The binder covered a mixed surface on a TIM barrel protein from Oscillospiraceae: an exposed strand, the helix beside it, and a neighbouring patch of loops and strands that included the target's N-terminus. It began as a 63-residue minibinder. All structures and effects described here were computed, and none has been confirmed by experiment.

Target sequence: MIFQKSAGIETLYTELPFLERFRAARADGFEFVEFWSWTDKDLAAVKAAADDAGVGISGFNGDAELSLIDPAQKTAYRAFLRHSLDAAVRIGARSVTVHSNGLGEGGRVLCPYDNLSDAVKLCTMFDTLKIAAEWAETCGVQINLEPLNVTTDHPGNFLRH

Starting binder: RAQVVSIAPADEDDPDSVIVMELKRGPDGDFELYVFRVPVEDLEEFMEEHGIDPRNFPNLRLN

Computed backbone of the complex, before any changes:
């Protein structure tokens, strides 16, 4: 099963310190790991742990609690996403995942933006993604736009399943 | 080659297909959005033809 060779180490091996989870994932046969936030990690230590364990990093989330569809946040979102791509390059991650709506603890949608039209949401999102695509092309990191399940896990998310 | 990719189930009426969205350069050199409905049984071949590397996805959201 090619697509399930990435271990989510935010939820796996939680009995271990974060940096020790890379070797644990490799021992269980994972070729890649993934995690959520990069801003709470020591990136040099992450890269060293992945290299020492012999695992790749498939990706991490590139938008924290910022909303891709919010015109008021577009400048901050674009800056954060650029930094996320730079972080991906530093640790050798293959991709960065983004979401339409900012997510909080447990993946809860912070704001549904019911007062914005769909046209504003779509234009805001794709204007930003076109700018970020220029950066992604240059640095060799893919951006994944992840739709979310809105009925159970992420009520109020604009880009959904 | 697409720089932004999304792969998601199509809808409840078509459980055997996914929607693939790609943001890649069009003929005029600008990034353009391309959207495909792809049967799940064809997805691996589609990804090969489109240069989409499965290793670039932490987890596919097909479940």
């Amino acid at each position: 099963m090619i697509f399930q060779k990435s271990a989510g180490i935010e939820t796996l091996y939680t009995e271990l310190p974060f940096l020790e989870r890379f070797r644990a994932a490799r021992a269980d046969g994972f070729e890649f790991v993934e995690f959520w936030s990069w801003t709470d990690k020591d990136l040099a230590a992450v890269k060293a742990a992945a290299d020492d364990a012999g695992v790749g990093i498939s990706g991490f989330n590139g938008d924290a609690e910022l909303s891709l569809i919010d015109p008021a946040q577009k400048t901050a979102y674009r800056a954060f996403l650029r930094h996320s791509l730079d972080a991906a390059v530093r640790i050798g991650a293959r991709s960065v995942t983004v979401h339409s709506n900012g997510l909080g603890e447990g993946g809860r949608v912070l704001c549904p933006y019911d007062n914005l039209s769909d046209a504003v949401k779509l234009c805001t999102m794709f204007d930003t993604l076109k700018i970020a695509a220029e950066w992604a092309e240059t640095c060799g990191v893919q951006i994944n736009l992840e739709p979310l399940n809105v009925t159970t896990d992420h009520p109020g998310n604009f880009l959904r399943h | 080659r697409a720089q932004v990719v999304s792969i998601a189930p199509a809808d409840e009426d078509d459980p055997d297909s996914v929607i693939v969205m790609e943001l890649k350069r069009g003929p005029d050199g600008d990034f353009e959005l391309y959207v495909f409905r792809v049967p799940v049984e064809d997805l691996e071949e589609f990804m090969e033809e489109h240069g989409i590397d499965p290793r670039n996805f932490p987890n596919l959201r097909l479940n």

In the starting model, the binder's first strand paired with the target backbone at Ile143 and Leu145. Its second and third strands lay against the target helix running from Phe126 to Glu137, while its C-terminal loop reached target Phe3, Glu34, Arg94 and Glu146. Each mutant was built from, and compared with, the best design so far, called the incumbent.

## V4I/F31Y

With V4I/F31Y applied, predicted binding to the target was reduced. On the binder's first strand, Ile4 kept valine's packing against target Leu129 and Ile143 and added Ala133. On the third strand, Tyr31 hydrogen-bonded to target Glu137 and the Ala133 backbone, although binder Gln3 lost its bond to the Glu137 backbone. These largely favorable-looking contacts did not explain the decline, and the starting design stayed.

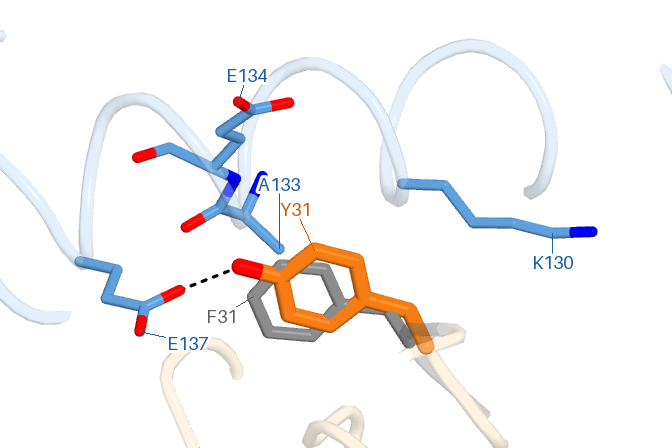
F31Y is shown with the old side chain in gray, the new one in orange, and target Lys130, Ala133, Glu134 and Glu137 in blue. These views use one predicted model apiece and draw its polar contacts as dashes; a bond that most other predictions lack is treated as absent in the text.

## A8I/F31D

The A8I/F31D mutant lost a great deal of predicted affinity. Binder Ala8 had rested on target Pro147, and binder Phe31 on target Ala133, Glu134 and Glu137. The mutant could not be placed reliably, so its contacts were unknown. An aspartate facing those glutamates may have been repelled, or isoleucine may have crowded the proline.

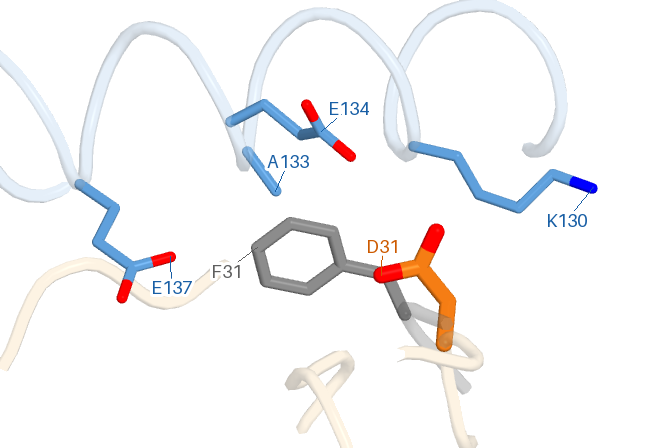
F31D is shown with target Lys130, Ala133, Glu134 and Glu137.

## P58D/L60K

The P58D/L60K mutant was predicted to bind less strongly than the incumbent. In the binder's C-terminal loop, Pro58 had sat against target Glu34, Ser58 and Gly59, and Leu60 against target Phe3. Asp58 only grazed target Glu146, Lys60 found no lasting partner, and the binder shifted. Trading nonpolar packing for unpaired charges plausibly loosened the loop.

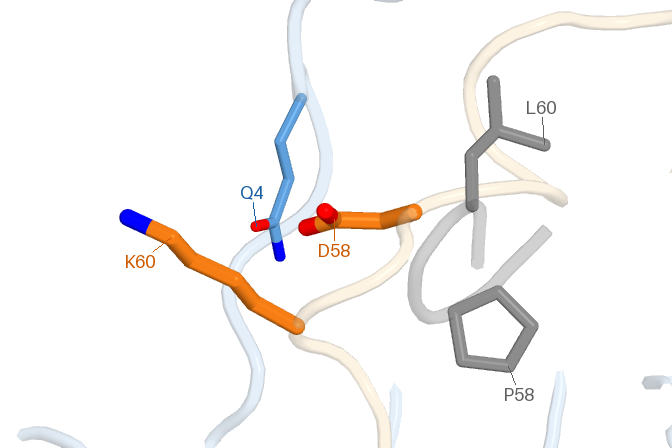
P58D/L60K is shown near target Gln4, with the old binder superposed on the new pose.

## P9K/N59K

The P9K/N59K mutant probably bound less strongly, according to the prediction. Binder Pro9 had touched target His161, whereas Lys9 settled on nothing. Binder Asn59 had hydrogen-bonded to target Glu34, but Lys59 merely brushed Glu34 and Glu146, and the pose moved. Nearby acids were evidently not enough to give a flexible lysine a salt bridge.

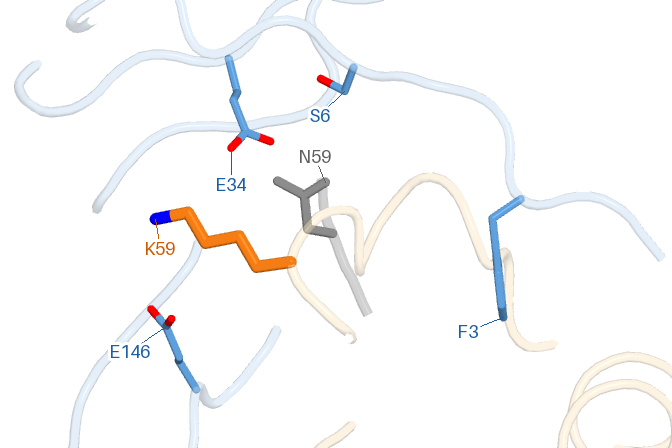
N59K is shown with target Phe3, Ser6, Glu34 and Glu146.

## V4I/R25L

With V4I/R25L applied, modelled binding fell sharply. Binder Ile4 again added contact with target Ala133. On the second strand, Arg25 had formed salt bridges with target Glu134 and Glu137, while Leu25 could only lean on Ala133 and Glu134. Since the earlier V4I mutant had suffered less, the lost charge pairing was the likelier cause, though neither mutation was tested alone.

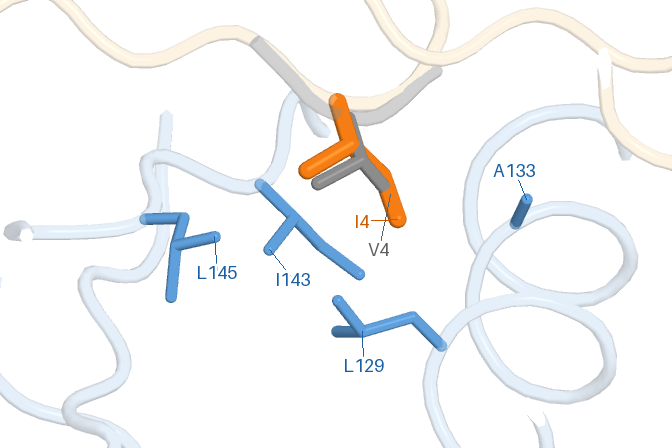
V4I is shown with target Leu129, Ala133, Ile143 and Leu145.

## R25K/F31M

The R25K/F31M mutant lost predicted affinity. Binder Lys25 preserved the salt bridges to target Glu134 and Glu137, and Met31 packed on target Lys130, Ala133 and Glu134 but no longer on Glu137. Keeping the positive charge may have limited the damage relative to R25L. The remaining loss could have reflected lysine's smaller charged group or the removal of a flat ring from the helix face.

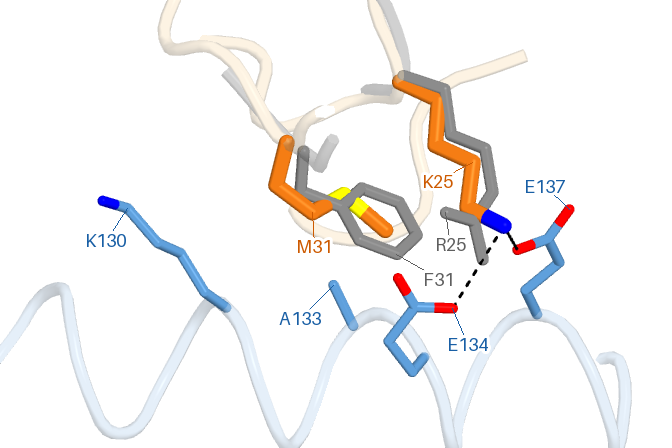
R25K/F31M is shown with target Lys130, Ala133, Glu134 and Glu137.

## L23M/M47L

The L23M/M47L mutant was predicted to bind about as strongly as the incumbent. Met23, on the binder's second strand, covered target Leu129 and Lys130 as leucine had. Leu47, on the binder's helix, took over methionine's contact with target Phe3. These sites seemed to accept similarly sized hydrophobic side chains, but without a gain the swaps were dropped.

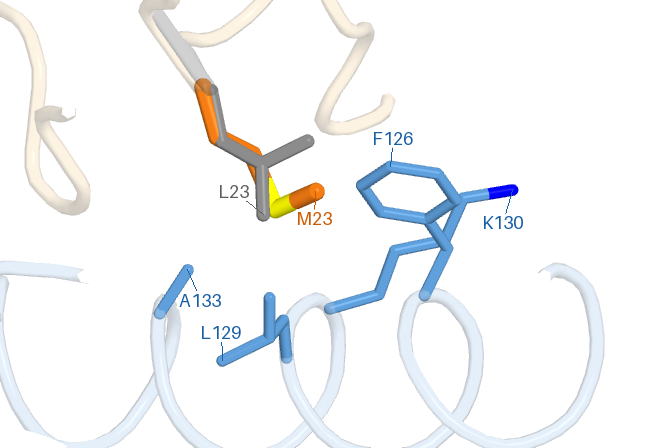
L23M is shown with target Phe126, Leu129, Lys130 and Ala133.

## V4S/L60K

The V4S/L60K mutant was expected to bind far less strongly. Binder Val4 had packed against target Leu129 and Ile143, but the small, polar Ser4 hardly reached Ala133 and Ile143. Neighbouring binder Gln3 lost contacts with the target helix, and Lys60 again had no stable partner. The loss exceeded that of the other L60K mutant, suggesting that position 4 needed nonpolar bulk.

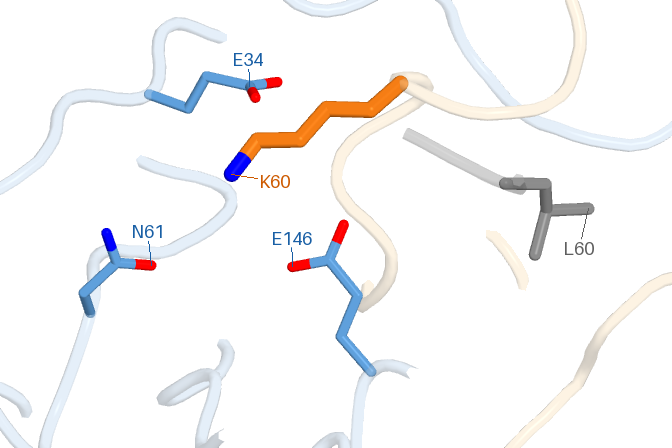
L60K is shown with target Glu34, Asn61 and Glu146, with the old binder superposed on the new pose.

## P54V/N56T

With P54V/N56T applied, computed binding was reduced. In the binder's loop, Val54 kept proline's contact with target Phe3 but lost Ile2. Thr56 retained hydrogen bonds to target Gln142 and Asn144, yet only packed against Arg94 and Ser95, where asparagine had made hydrogen bonds. The thinner polar network, or the loss of proline's rigidity, may have been responsible.

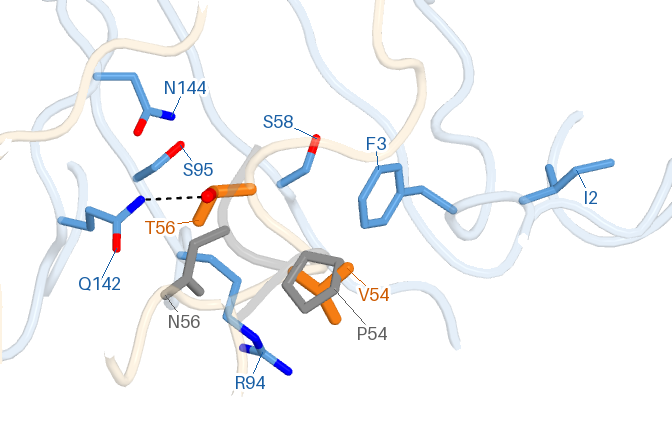
P54V/N56T is shown with target Ile2, Phe3, Arg94, Ser95, Gln142 and Asn144.

## N56Q/L60M

The N56Q/L60M mutant gave up predicted affinity. Binder Gln56 kept the backbone-mediated bonds to target Ser95 and Asn144 but lost asparagine's bonds to Arg94 and Gln142, perhaps because its amide sat farther out. Binder Met60 left target Phe3 and scarcely met Glu34 and Glu146. The salt bridge from binder Asp53 to target Arg94 also disappeared.

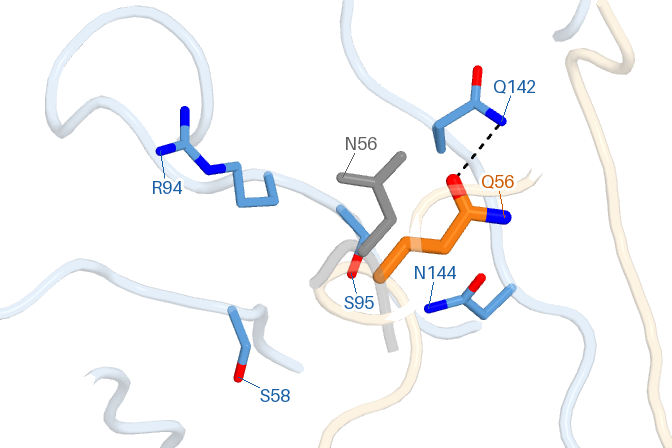
N56Q is shown with target Ser58, Arg94, Ser95, Gln142 and Asn144.

## L23I/P58N

The L23I/P58N mutant was modelled as binding about as strongly as the incumbent. Binder Ile23 added target Phe126 to its packing, while binder Asn58 kept only Glu34 of proline's partners. The effects may have been small or may have cancelled. Binder Gln3 lost its bond to the target Glu137 backbone here too, so that bond seemed dispensable. The starting design remained the incumbent.

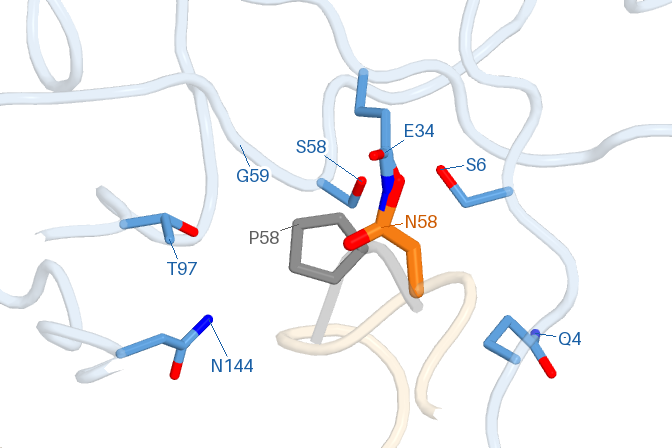
P58N is shown with target Glu34, Ser58, Gly59 and nearby residues.

## S6L/L60Q

The S6L/L60Q mutant probably bound more strongly, by the model's estimate. On the binder's first strand, Ser6 had hydrogen-bonded to the target Leu145 backbone. Leu6 gave that up to cover target Leu145, Pro147 and Leu159, a nonpolar patch well suited to it. Binder Gln60 left target Phe3 for packing and a backbone-mediated bond with Glu34. Either could have helped, and both were carried into the new incumbent.

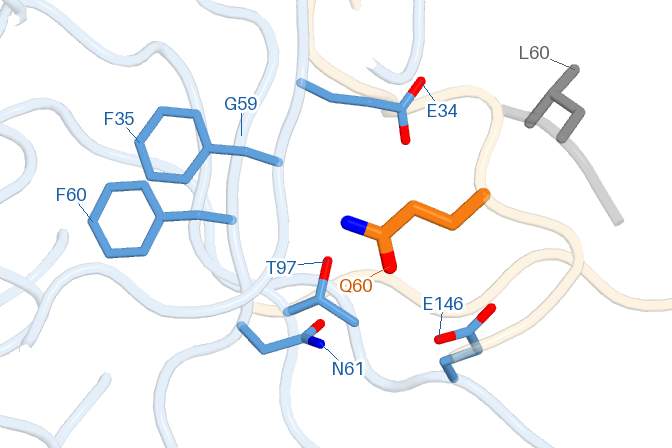
L60Q is shown with target Glu34, Phe35, Asn61 and Glu146, with the old binder superposed on the new pose.

## P9E/D53E

With P9E/D53E applied, predicted binding was enhanced. Binder Glu9 made only glancing contact with target His161. Binder Glu53 kept aspartate's salt bridge to target Arg94, added packing on Arg94 and Gln142, and gained a backbone-mediated bond to Gln142. The pose shifted, with binder Arg1 and Ala2 now bonding to target Gly140 and Gln142. Glutamate's longer reach at 53 was the more plausible contributor, though it was not isolated. This mutant became the incumbent, with its loop contacts rearranged.

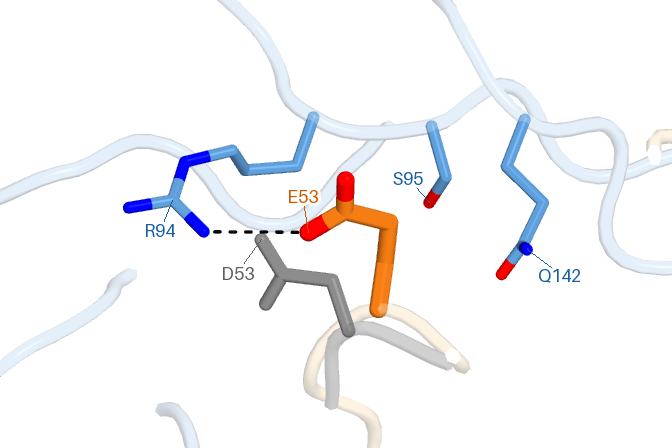
D53E is shown with target Arg94, Ser95 and Gln142, with the old binder superposed on the new pose.

## N56E/R61K

The N56E/R61K mutant roughly kept its predicted affinity. In the incumbent's pose, binder Asn56 had bonded to the backbone of target Lys5 and Ser6. Glu56 instead bonded to target Gly8 and Glu34, despite sharing the latter's charge. Binder Lys61 lost arginine's hydrogen bond to target Asn61 and its salt bridge to Glu146. The contacts did not explain why this cost so little, and the mutations were not kept.

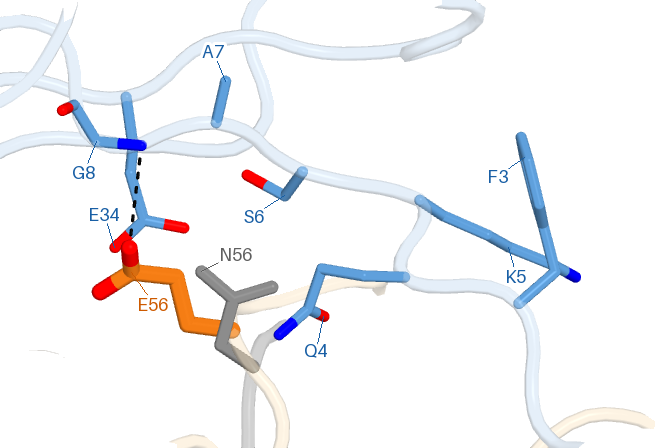
N56E is shown with target Gln4, Lys5, Ser6, Gly8 and Glu34.

## E44K/E53Q

The E44K/E53Q mutant was predicted to bind much less strongly than the incumbent. On the binder's helix, Glu44 had formed a salt bridge with target Lys5, whereas Lys44 packed on Phe3. Binder Gln53 retained glutamate's packing on target Arg94 and Gln142 but had no charge to pair with the arginine. The large drop suggested that acids facing these basic residues mattered, although their shares could not be separated.

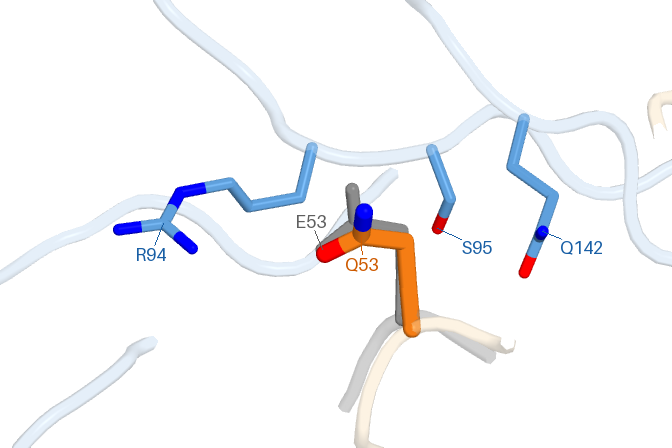
E53Q is shown with target Arg94, Ser95 and Gln142.

## R1D/N56Q

The R1D/N56Q mutant was expected to bind less strongly. Binder Arg1 had bonded to the target Gly140 backbone, while the shorter, acidic Asp1 held no contact. Binder Gln56 moved from the target's N-terminal segment to Glu34. The pose shifted, breaking the salt bridge between binder Glu44 and target Lys5. Glu56 had made a similar move in a mutant that held level, which cast some suspicion on R1D.

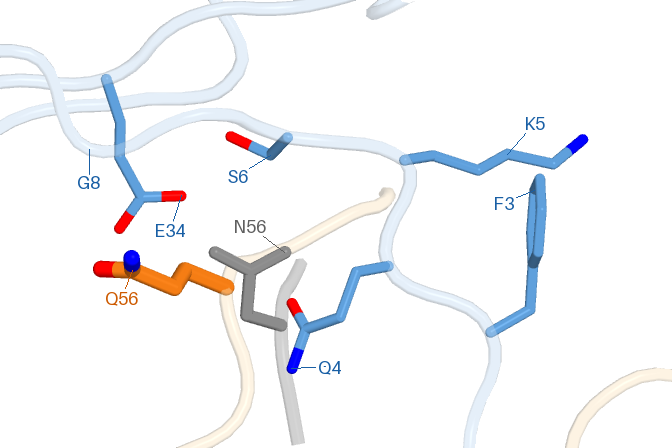
N56Q is shown with target Gln4, Lys5, Ser6 and Glu34.

## L6S/E53D

With L6S/E53D applied, modelled binding was reduced. These mutations restored the starting residues while leaving binder Glu9 and Gln60 in place. Ser6 regained its bond to the target Leu145 backbone but lost Pro147 and Leu159. Asp53 kept only the salt bridge to target Arg94, and the pose shifted, undoing the bonds from binder Arg1 and Ala2. Leu6, Glu53 or both therefore appeared to contribute, and the incumbent stood.

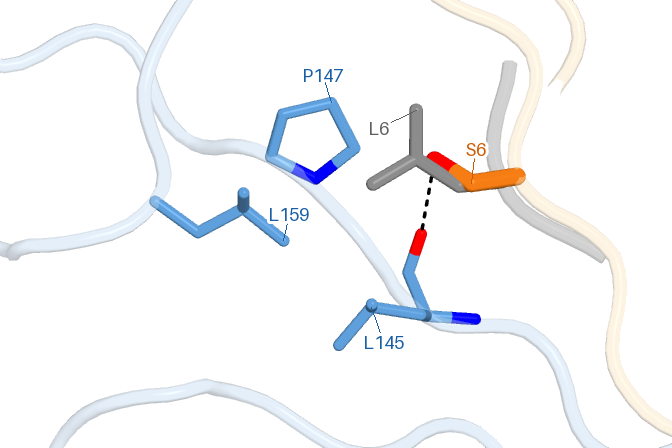
L6S is shown with target Leu145, Pro147 and Leu159.

## The resulting design

The best design carried S6L/P9E/D53E/L60Q. It was predicted to bind more strongly than the starting binder, with a confidently modelled interface.

Final binder: RAQVVLIAEADEDDPDSVIVMELKRGPDGDFELYVFRVPVEDLEEFMEEHGIEPRNFPNQRLN

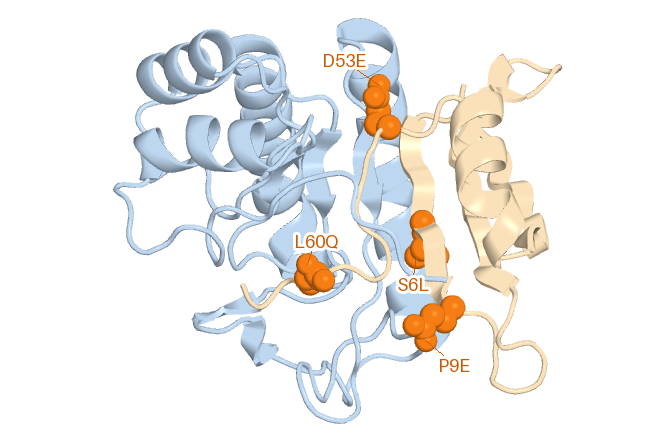
The final complex is shown with the target in pale blue, the binder in pale orange, and side chains that differ from the start as orange spheres.

Because mutations always came in pairs, preferences at single positions remained inferences. The predictions favored a binder strand paired with target Ile143 and Leu145, carrying valine at position 4 against Leu129 and Ile143, and leucine at 6 over Leu145, Pro147 and Leu159. Along the target helix, they favored binder Phe31 on Ala133 and Glu134, and binder Arg25 paired with Glu134 and Glu137. Similar hydrophobic residues were tolerated at binder positions 23 and 47.

Elsewhere, the predictions favored glutamates at binder positions 53 and 44, facing target Arg94 and Lys5, and arginine at 1, reaching the target Gly140 backbone. Binder Glu9 and Gln60 were retained without evidence of their own benefit, and the loop's contacts depended heavily on the pose. The changes to avoid were those seen in the largest predicted losses: a small polar residue at 4, an acid at 31 or extra bulk at 8, and removal or reversal of the complementary charges at 25, 44 and 53.